The target was a DUF952 domain-containing protein from an Acidimicrobiales bacterium: MLLHIISKSDLERAKASGEIAPPSLESEGFVHCSYPDQLLIPANQRFHGRSDLVALVLNPAAIAQPLVVEDSYGSGTSFPHVYGPIPMDAIDRVIDFQPEPDGSFVLPPALRDSSHPDPESS

The starting binder was a nanobody, numbered sequentially along its chain: EVQLVESGGGLVQTGDSLRLSCAASGSNISSKATAWFRQAPGKQRELVARVTKDGKIYYADFAKVRFTISRDTAKQTVYLQMSSLRPEDTAVYYCAVLLRGRYYWGQGTQVTVSS

In silico complex, binder last:
């Protein structure tokens, strides 16, 4: 499961343009993504205290641009990066992503349940 | 708009060196993010090396020791110096430039490394 943290205002901008092209694409050369077990690292490092965020669940099969799992900053952890804008039809879910009262984030329950099969799909 | 033409590929032997060139026209690539990717048969296109718009360089793990990305802004050319080539380096090599939030790709140059 591939995730992207974005502000609600930037998501509205992406709806108007048809694609997710955050500032990192121009400044760093890619779109920052994460897997569920690493989501809180960028959340607490880059977005502490932000109450205007959502987490996007993305379908990698709808992303034609290269997906590169790399450790660009020498942190010891590799993250998925998309080398290009992400089309809006790659969004499977939009999950509200609110910090705790102290400004830190915890994993939303909706992302902890991603391993459970849909009862109707069996 | 922008055109990228890779050259310098060919058939070489294990342990050889090659320098790939990517000539850019139709846009100034100075201070633009640029990269080399490769695609082996049956595999996904993968990053080899990139230069950010502010000049920072990143390499894939397999490239860190053996490959060097550089660029010559006067010639509008991006280079990939490859040394100690191995059969697993066999691929089509593509250069790319990021312009206005989109990557533009060359047609690629074939590198074949025989044992």
């Amino acid at each position: 499961m591939l995730l992207h943290i974005i502000s609600k205002s930037d998501l509205e901008r992406a709806k108007a343009s048809g694609e997710i092209a955050p500032p990192s694409l121009e400044s760093e050369g890619f779109v920052h993504c994460s897997y569920p077990d690493q989501l809180l690292i960028p959340a607490n490092q880059r977005f502490h205290g932000r109450s205007d965020l959502v987490a996007l669940v993305l379908n990698p099969a709808a992303i034609a641009q290269p997906l590169v799992v790399e450790d660009s900053y020498g942190s010891g952890t590799s993250f998925p990066h998309v080398y290009g804008p992400i089309p809006m039809d790659a969004i499977d879910r939009v999950i509200d992503f609110q910090p705790e009262p102290d400004g830190s984030f915890v994993l939303p329950p909706a992302l902890r349940d991603s391993s459970h099969p849909d009862p109707e799909s069996s | 708009e922008v055109q990228l033409v890779e050259s310098g590929g060919g058939l070489v032997q294990t342990g050889d060196s090659l320098r790939l060139s990517c000539a850019a026209s139709g846009s100034n690539i100075s201070s633009k993010a640029t990269a080399w990717f490769r695609q082996a048969p049956g595999k996904q296109r993968e990053l080899v090396a990139r230069v950010t718009k502010d000049g920072k360089i990143y390499y894939a793990d397999f490239a860190k020791v053996r490959f060097t990305i550089s660029r010559d802004t006067a010639k509008q050319t991006v280079y990939l110096q490859m040394s100690s080539l191995r059969p697993e380096d066999t691929a089509v090599y593509y250069c790319a430039v990021l312009l206005r939030g989109r990557y533009y790709w060359g047609q690629g140059t074939q590198v074949t490394v025989s044992s």

The site comprised the target's short acidic helix, L25 to E28, with nearby loops and a strand. Binder R50 and Y103 both met target Y83, framework residues F37, L47 and W105 covered target P66 and V68, and binder K53 and R102 paired with target E26 and E19. All structures and outcomes here were computed rather than measured.

The first design combined K53->S and Y103->M. K53 had formed a salt bridge with target E26, while Y103 lay against target G29 and Y83, hydrogen-bonding to the G29 backbone. The pair was predicted to be highly detrimental to binding. No reliable pose emerged, so neither swap could be singled out.

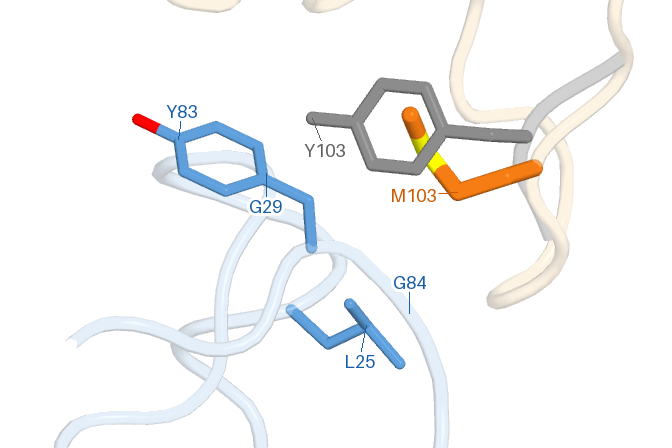
Y103->M near target G29 and Y83, with the old side chain gray, the new one orange and the target blue. In every panel, a dashed line is a polar contact in that particular model; the text follows the consensus of the predictions, so the two can differ.

Next came L98->M and G101->A in CDR3. L98 had rested on target L25, and G101 only grazed target L25, E26 and P85. The swaps appeared to boost predicted binding and were kept. M98 reached target L25, E26 and G29, and the A101 backbone hydrogen-bonded to E26. Elsewhere, binder R50, T52 and R102 picked up target E70, E28 and P85, respectively. Methionine's reach and alanine's more restricted backbone may together have settled the loop.

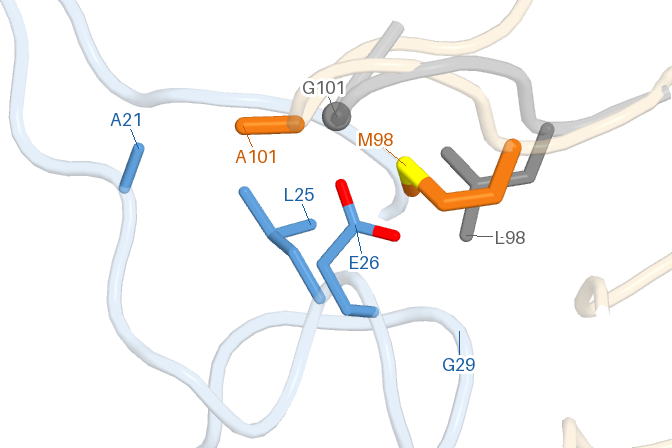
L98->M and G101->A beside target L25, E26 and G29.

K53->R and Y103->F changed a lysine now lying on target E26 and S27, and the tyrosine bonded to target G29. Against the best design so far, the variant was at a large predicted disadvantage. R53 preserved the lysine's contacts and F103 still packed, but the bond to G29 vanished, making the missing hydroxyl the likelier cause.

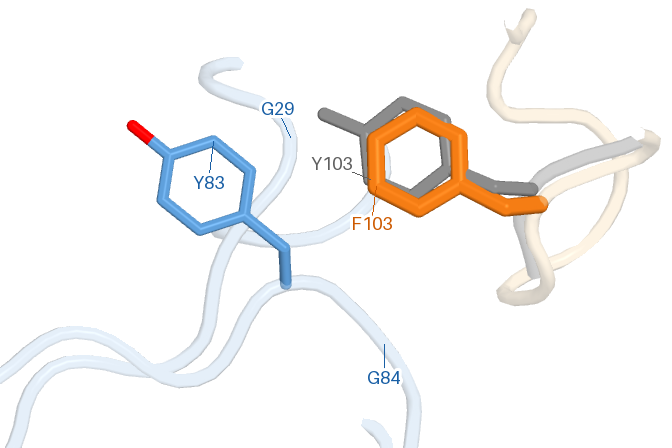
Y103->F beside target G29, Y83 and G84.

K53->S returned, now with Y58->H. K53 had touched target E26 and S27, and Y58 target S72. Under this variant, the modelled interaction was favoured, and both swaps were carried forward. S53 retained a backbone-to-backbone bond with S27 and added another hydrogen bond to that backbone. H58 bonded to target E70, which lost its salt bridge to binder R50. The new hydrogen bonds plausibly outweighed that loss.

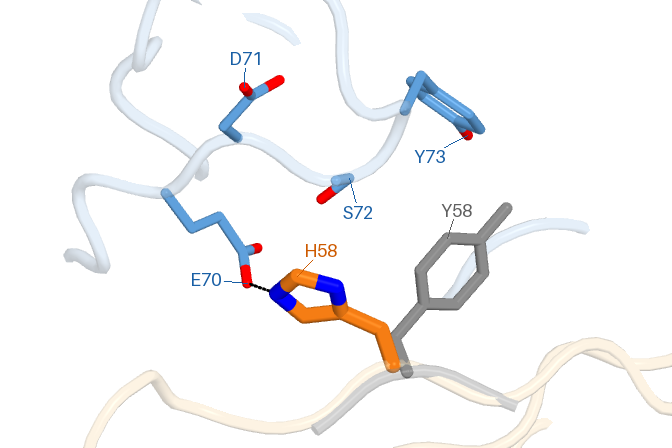
Y58->H beside target E70, D71 and S72.

R50->Y was paired with R100->V. R50 had leaned on target F30 and Y83 and hydrogen-bonded to S72 and Y83, while the R100 backbone bonded to target E26. The calculation made this severely detrimental to binding, with no trustworthy pose. A rigid ring probably could not reproduce arginine's network at 50, although the valine may have contributed.

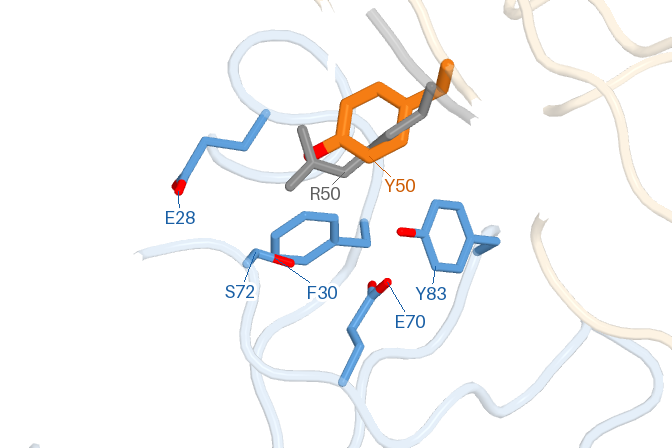
R50->Y among target F30, S72 and Y83.

L99->V and A101->S both faced target E26, which L99 brushed and A101 held through its backbone. The swaps appeared neutral for predicted binding and were not kept. S101 added a hydrogen bond to E26, but binder R102 left target P85, perhaps cancelling the gain. V99 remained peripheral.

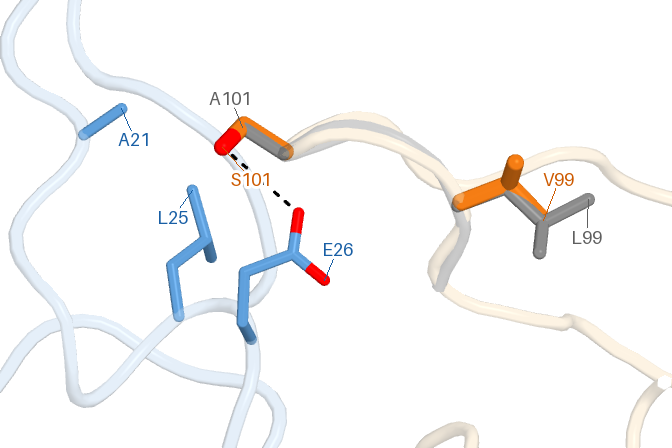
L99->V and A101->S near target A21, L25 and E26.

A33->S and M98->F replaced a CDR1 alanine that skimmed target E26, E28 and G29, and the methionine on target L25 and E26. The predicted advantage lay heavily with the best design so far. F98 kept those partners, but S33 made no lasting contact, binder T52 left target E28, and binder S53 lost its bonds to target S27. The stiff ring or the polar serine may have displaced CDR2.

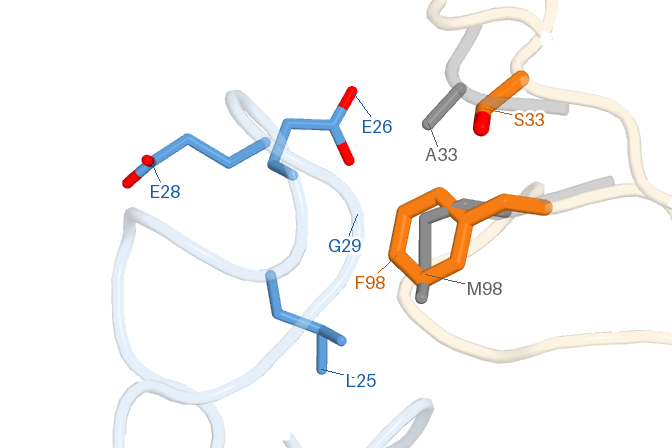
A33->S and M98->F near target L25, E26, E28 and G29.

R50->M and S53->N altered the arginine spanning target F30, S72 and Y83, and the serine bonded to target S27. The modelled interaction was strongly disfavoured, and the binder could not be placed with confidence. Methionine offers length without arginine's hydrogen-bond donors, a likely problem, though the asparagine could not be cleared.

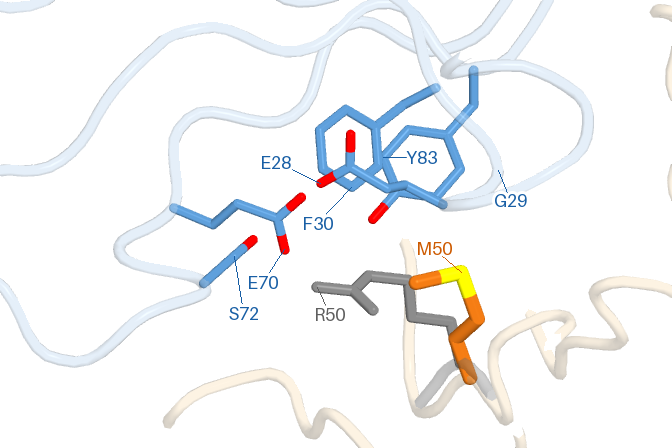
R50->M laid onto the earlier design's pose, near target F30, S72 and Y83.

A33->V came with D54->E. A33 had been just within reach of target E26, E28 and G29, and D54 had no regular partner. The pair was predicted to benefit binding and was retained. V33 packed against E28 and G29, although binder H58 slipped off target S72. Since E54 still had no stable contact, the simplest reading was that valine filled a small gap.

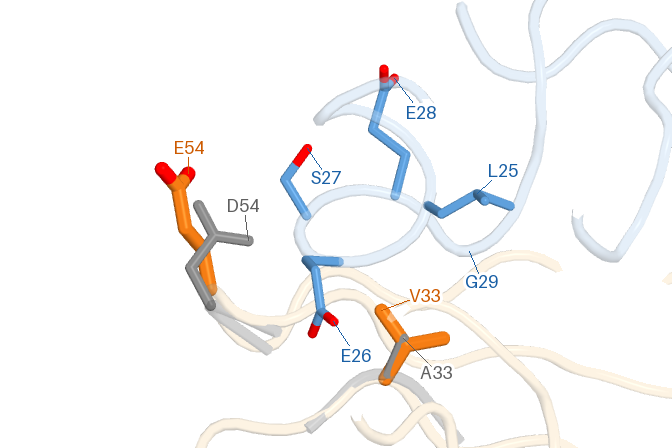
A33->V and D54->E with target L25 through G29.

M98->L and A101->D changed the methionine covering target L25, E26 and G29, and the alanine whose backbone bonded to E26. They appeared to compromise computed binding. L98 fell short of G29, and D101, despite new packing on target A21, L25 and E26, brought a negative charge close to that glutamate. Both repulsion and shorter reach could have mattered.

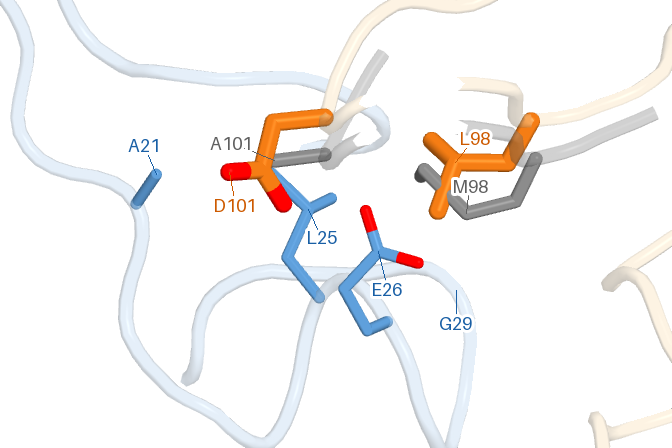
M98->L and A101->D near target A21, L25, E26 and G29.

S53->D and Y103->W replaced residues bonded to the target backbone at S27 and G29, respectively. The best design so far held the predicted advantage. W103 bonded to the backbones of target G29 and Y83, but D53 lost serine's extra bond, and binder M98 and R102 left target E26 and P85. The larger ring may have nudged CDR3, or aspartate may have suited the acidic helix poorly.

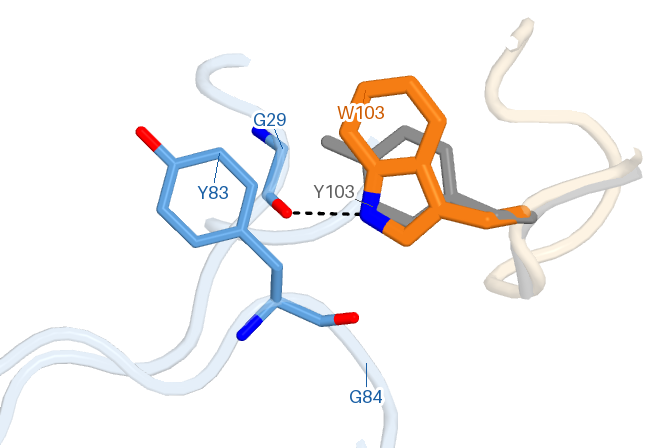
Y103->W beside target G29, Y83 and G84.

T52->S and S53->K involved neighbours resting on target E28 and S27. The modelled interaction was essentially unaffected, and neither swap was adopted. S52 made only glancing contact, while K53 kept its packing and backbone-to-backbone bond but lacked the extra bond. These thinner contacts did not explain the tie.

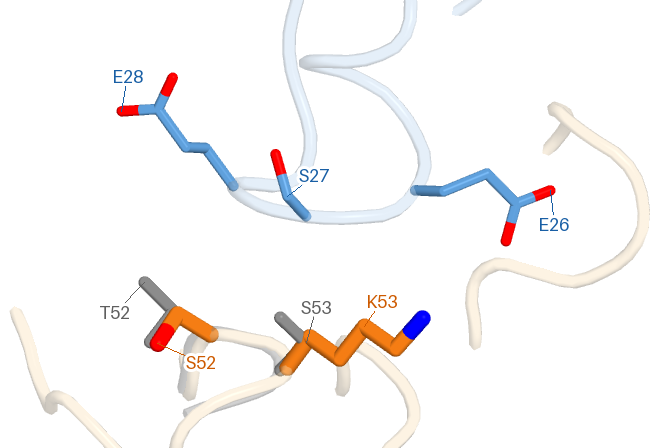
T52->S and S53->K beside target E26, S27 and E28.

A101->V and Y103->H changed CDR3's links to target E26 and G29. In the prediction, they were very detrimental to binding. Both links disappeared, H103 settled on target Y83 and G84, and binder M98 and R100 left the helix for target Y83, A21 and P23. A branched residue at 101, a shorter ring at 103, or both apparently repositioned the loop.

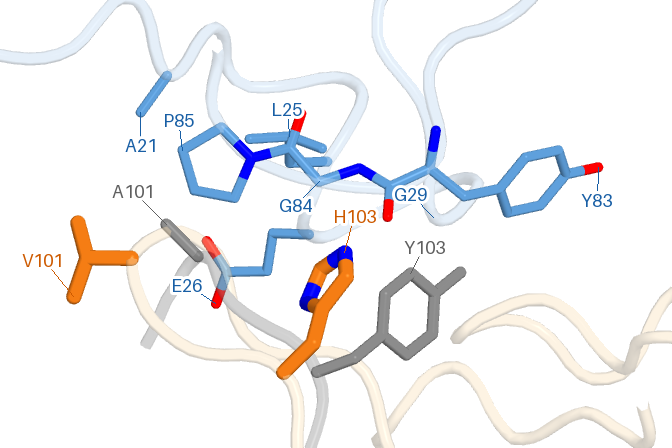
A101->V and Y103->H near target E26, G29, Y83 and G84.

V33->Y and H58->Q replaced the valine on target E28 and G29 and the histidine bonded to target E70. They appeared to compromise predicted binding badly, leaving no dependable pose. Tyrosine was probably too large for the space valine occupied, though glutamine's share was unknown.

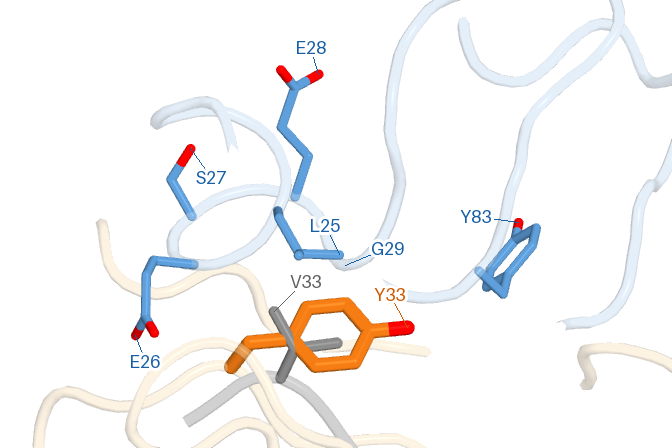
V33->Y near target E28, G29 and Y83.

M98->R and R102->Y followed. M98 had covered target L25, E26 and G29, and R102 had paired with target E19 while touching P85. The computed comparison went decisively to the best design so far, and the variant's placement was uncertain. Burying a charge at 98 and removing the salt bridge were both plausible costs.

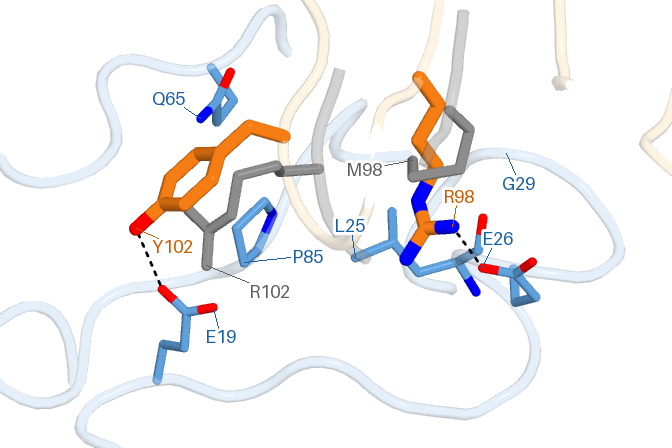
M98->R and R102->Y near target E19, L25, E26 and P85.

A101->S and Y103->N revisited the residues bonded to target E26 and G29. The predicted interaction was disfavoured. Both bonds went, N103 bonded to the target Y83 backbone without packing, and binder M98 and R100 again left the helix. Serine at 101 had been tolerated earlier, so suspicion fell on the loss of tyrosine.

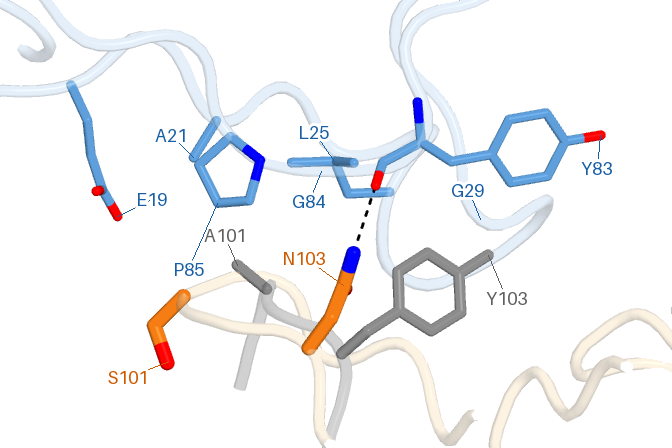
A101->S and Y103->N near target E19, G29, Y83 and P85.

S53->G and R100->K changed the serine on target S27 and the arginine whose backbone bonded to target E26. They appeared inconsequential for predicted binding and were not kept. K100 preserved the backbone bond, whereas G53 had no persistent contact, suggesting that position 53 contributed little.

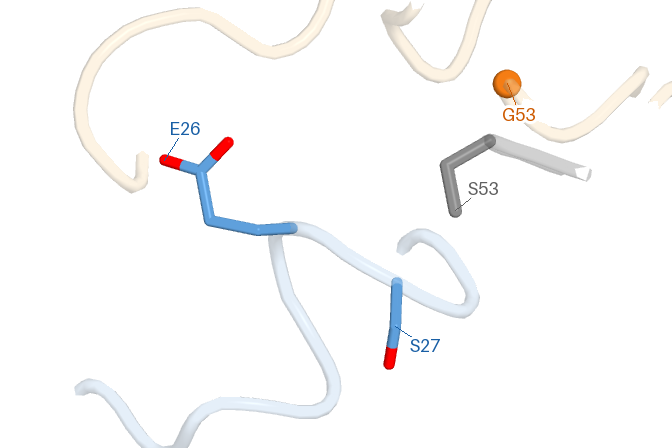
S53->G beside target E26 and S27.

The best design overall carried A33->V, K53->S, D54->E, Y58->H, L98->M and G101->A. Its interface was confidently modelled, and it was predicted to bind far better than the start: EVQLVESGGGLVQTGDSLRLSCAASGSNISSKVTAWFRQAPGKQRELVARVTSEGKIHYADFAKVRFTISRDTAKQTVYLQMSSLRPEDTAVYYCAVMLRARYYWGQGTQVTVSS

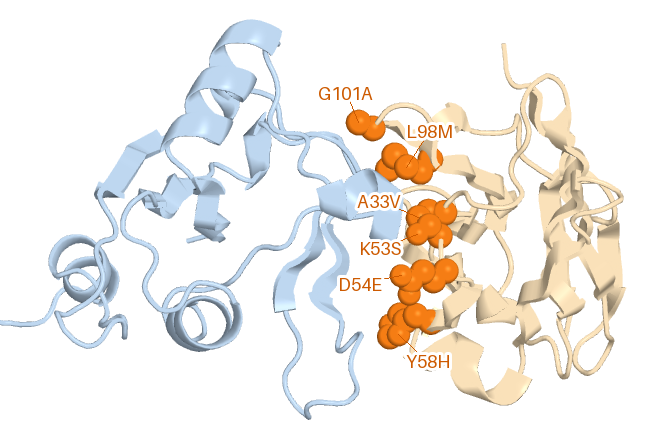
The whole complex, with the target pale blue, the binder pale orange and side chains differing from the start as orange spheres.

Taken together, the predictions favoured a binder that held target Y83 with R50 and Y103, the arginine supplying hydrogen bonds and the tyrosine combining ring packing with a bond to the target G29 backbone. Every design replacing either fared worse, although each carried another swap too. Along the target helix, they favoured a small hydrophobic side chain at binder 33, flexible methionine at 98, and a small uncharged residue at 101, with the backbones of 100 and 101 bonded to target E26. Binder H58 and R102 provided polar partners for target E70 and E19, while F37, L47 and W105, never varied, covered the hydrophobic patch around target P66 and V68. Binder positions 52, 53 and 99 looked more forgiving. The predictions argued against aromatic bulk at 33 or 98, charge at 98, an acid beside target E26, and swaps that drew CDR3 away from the helix.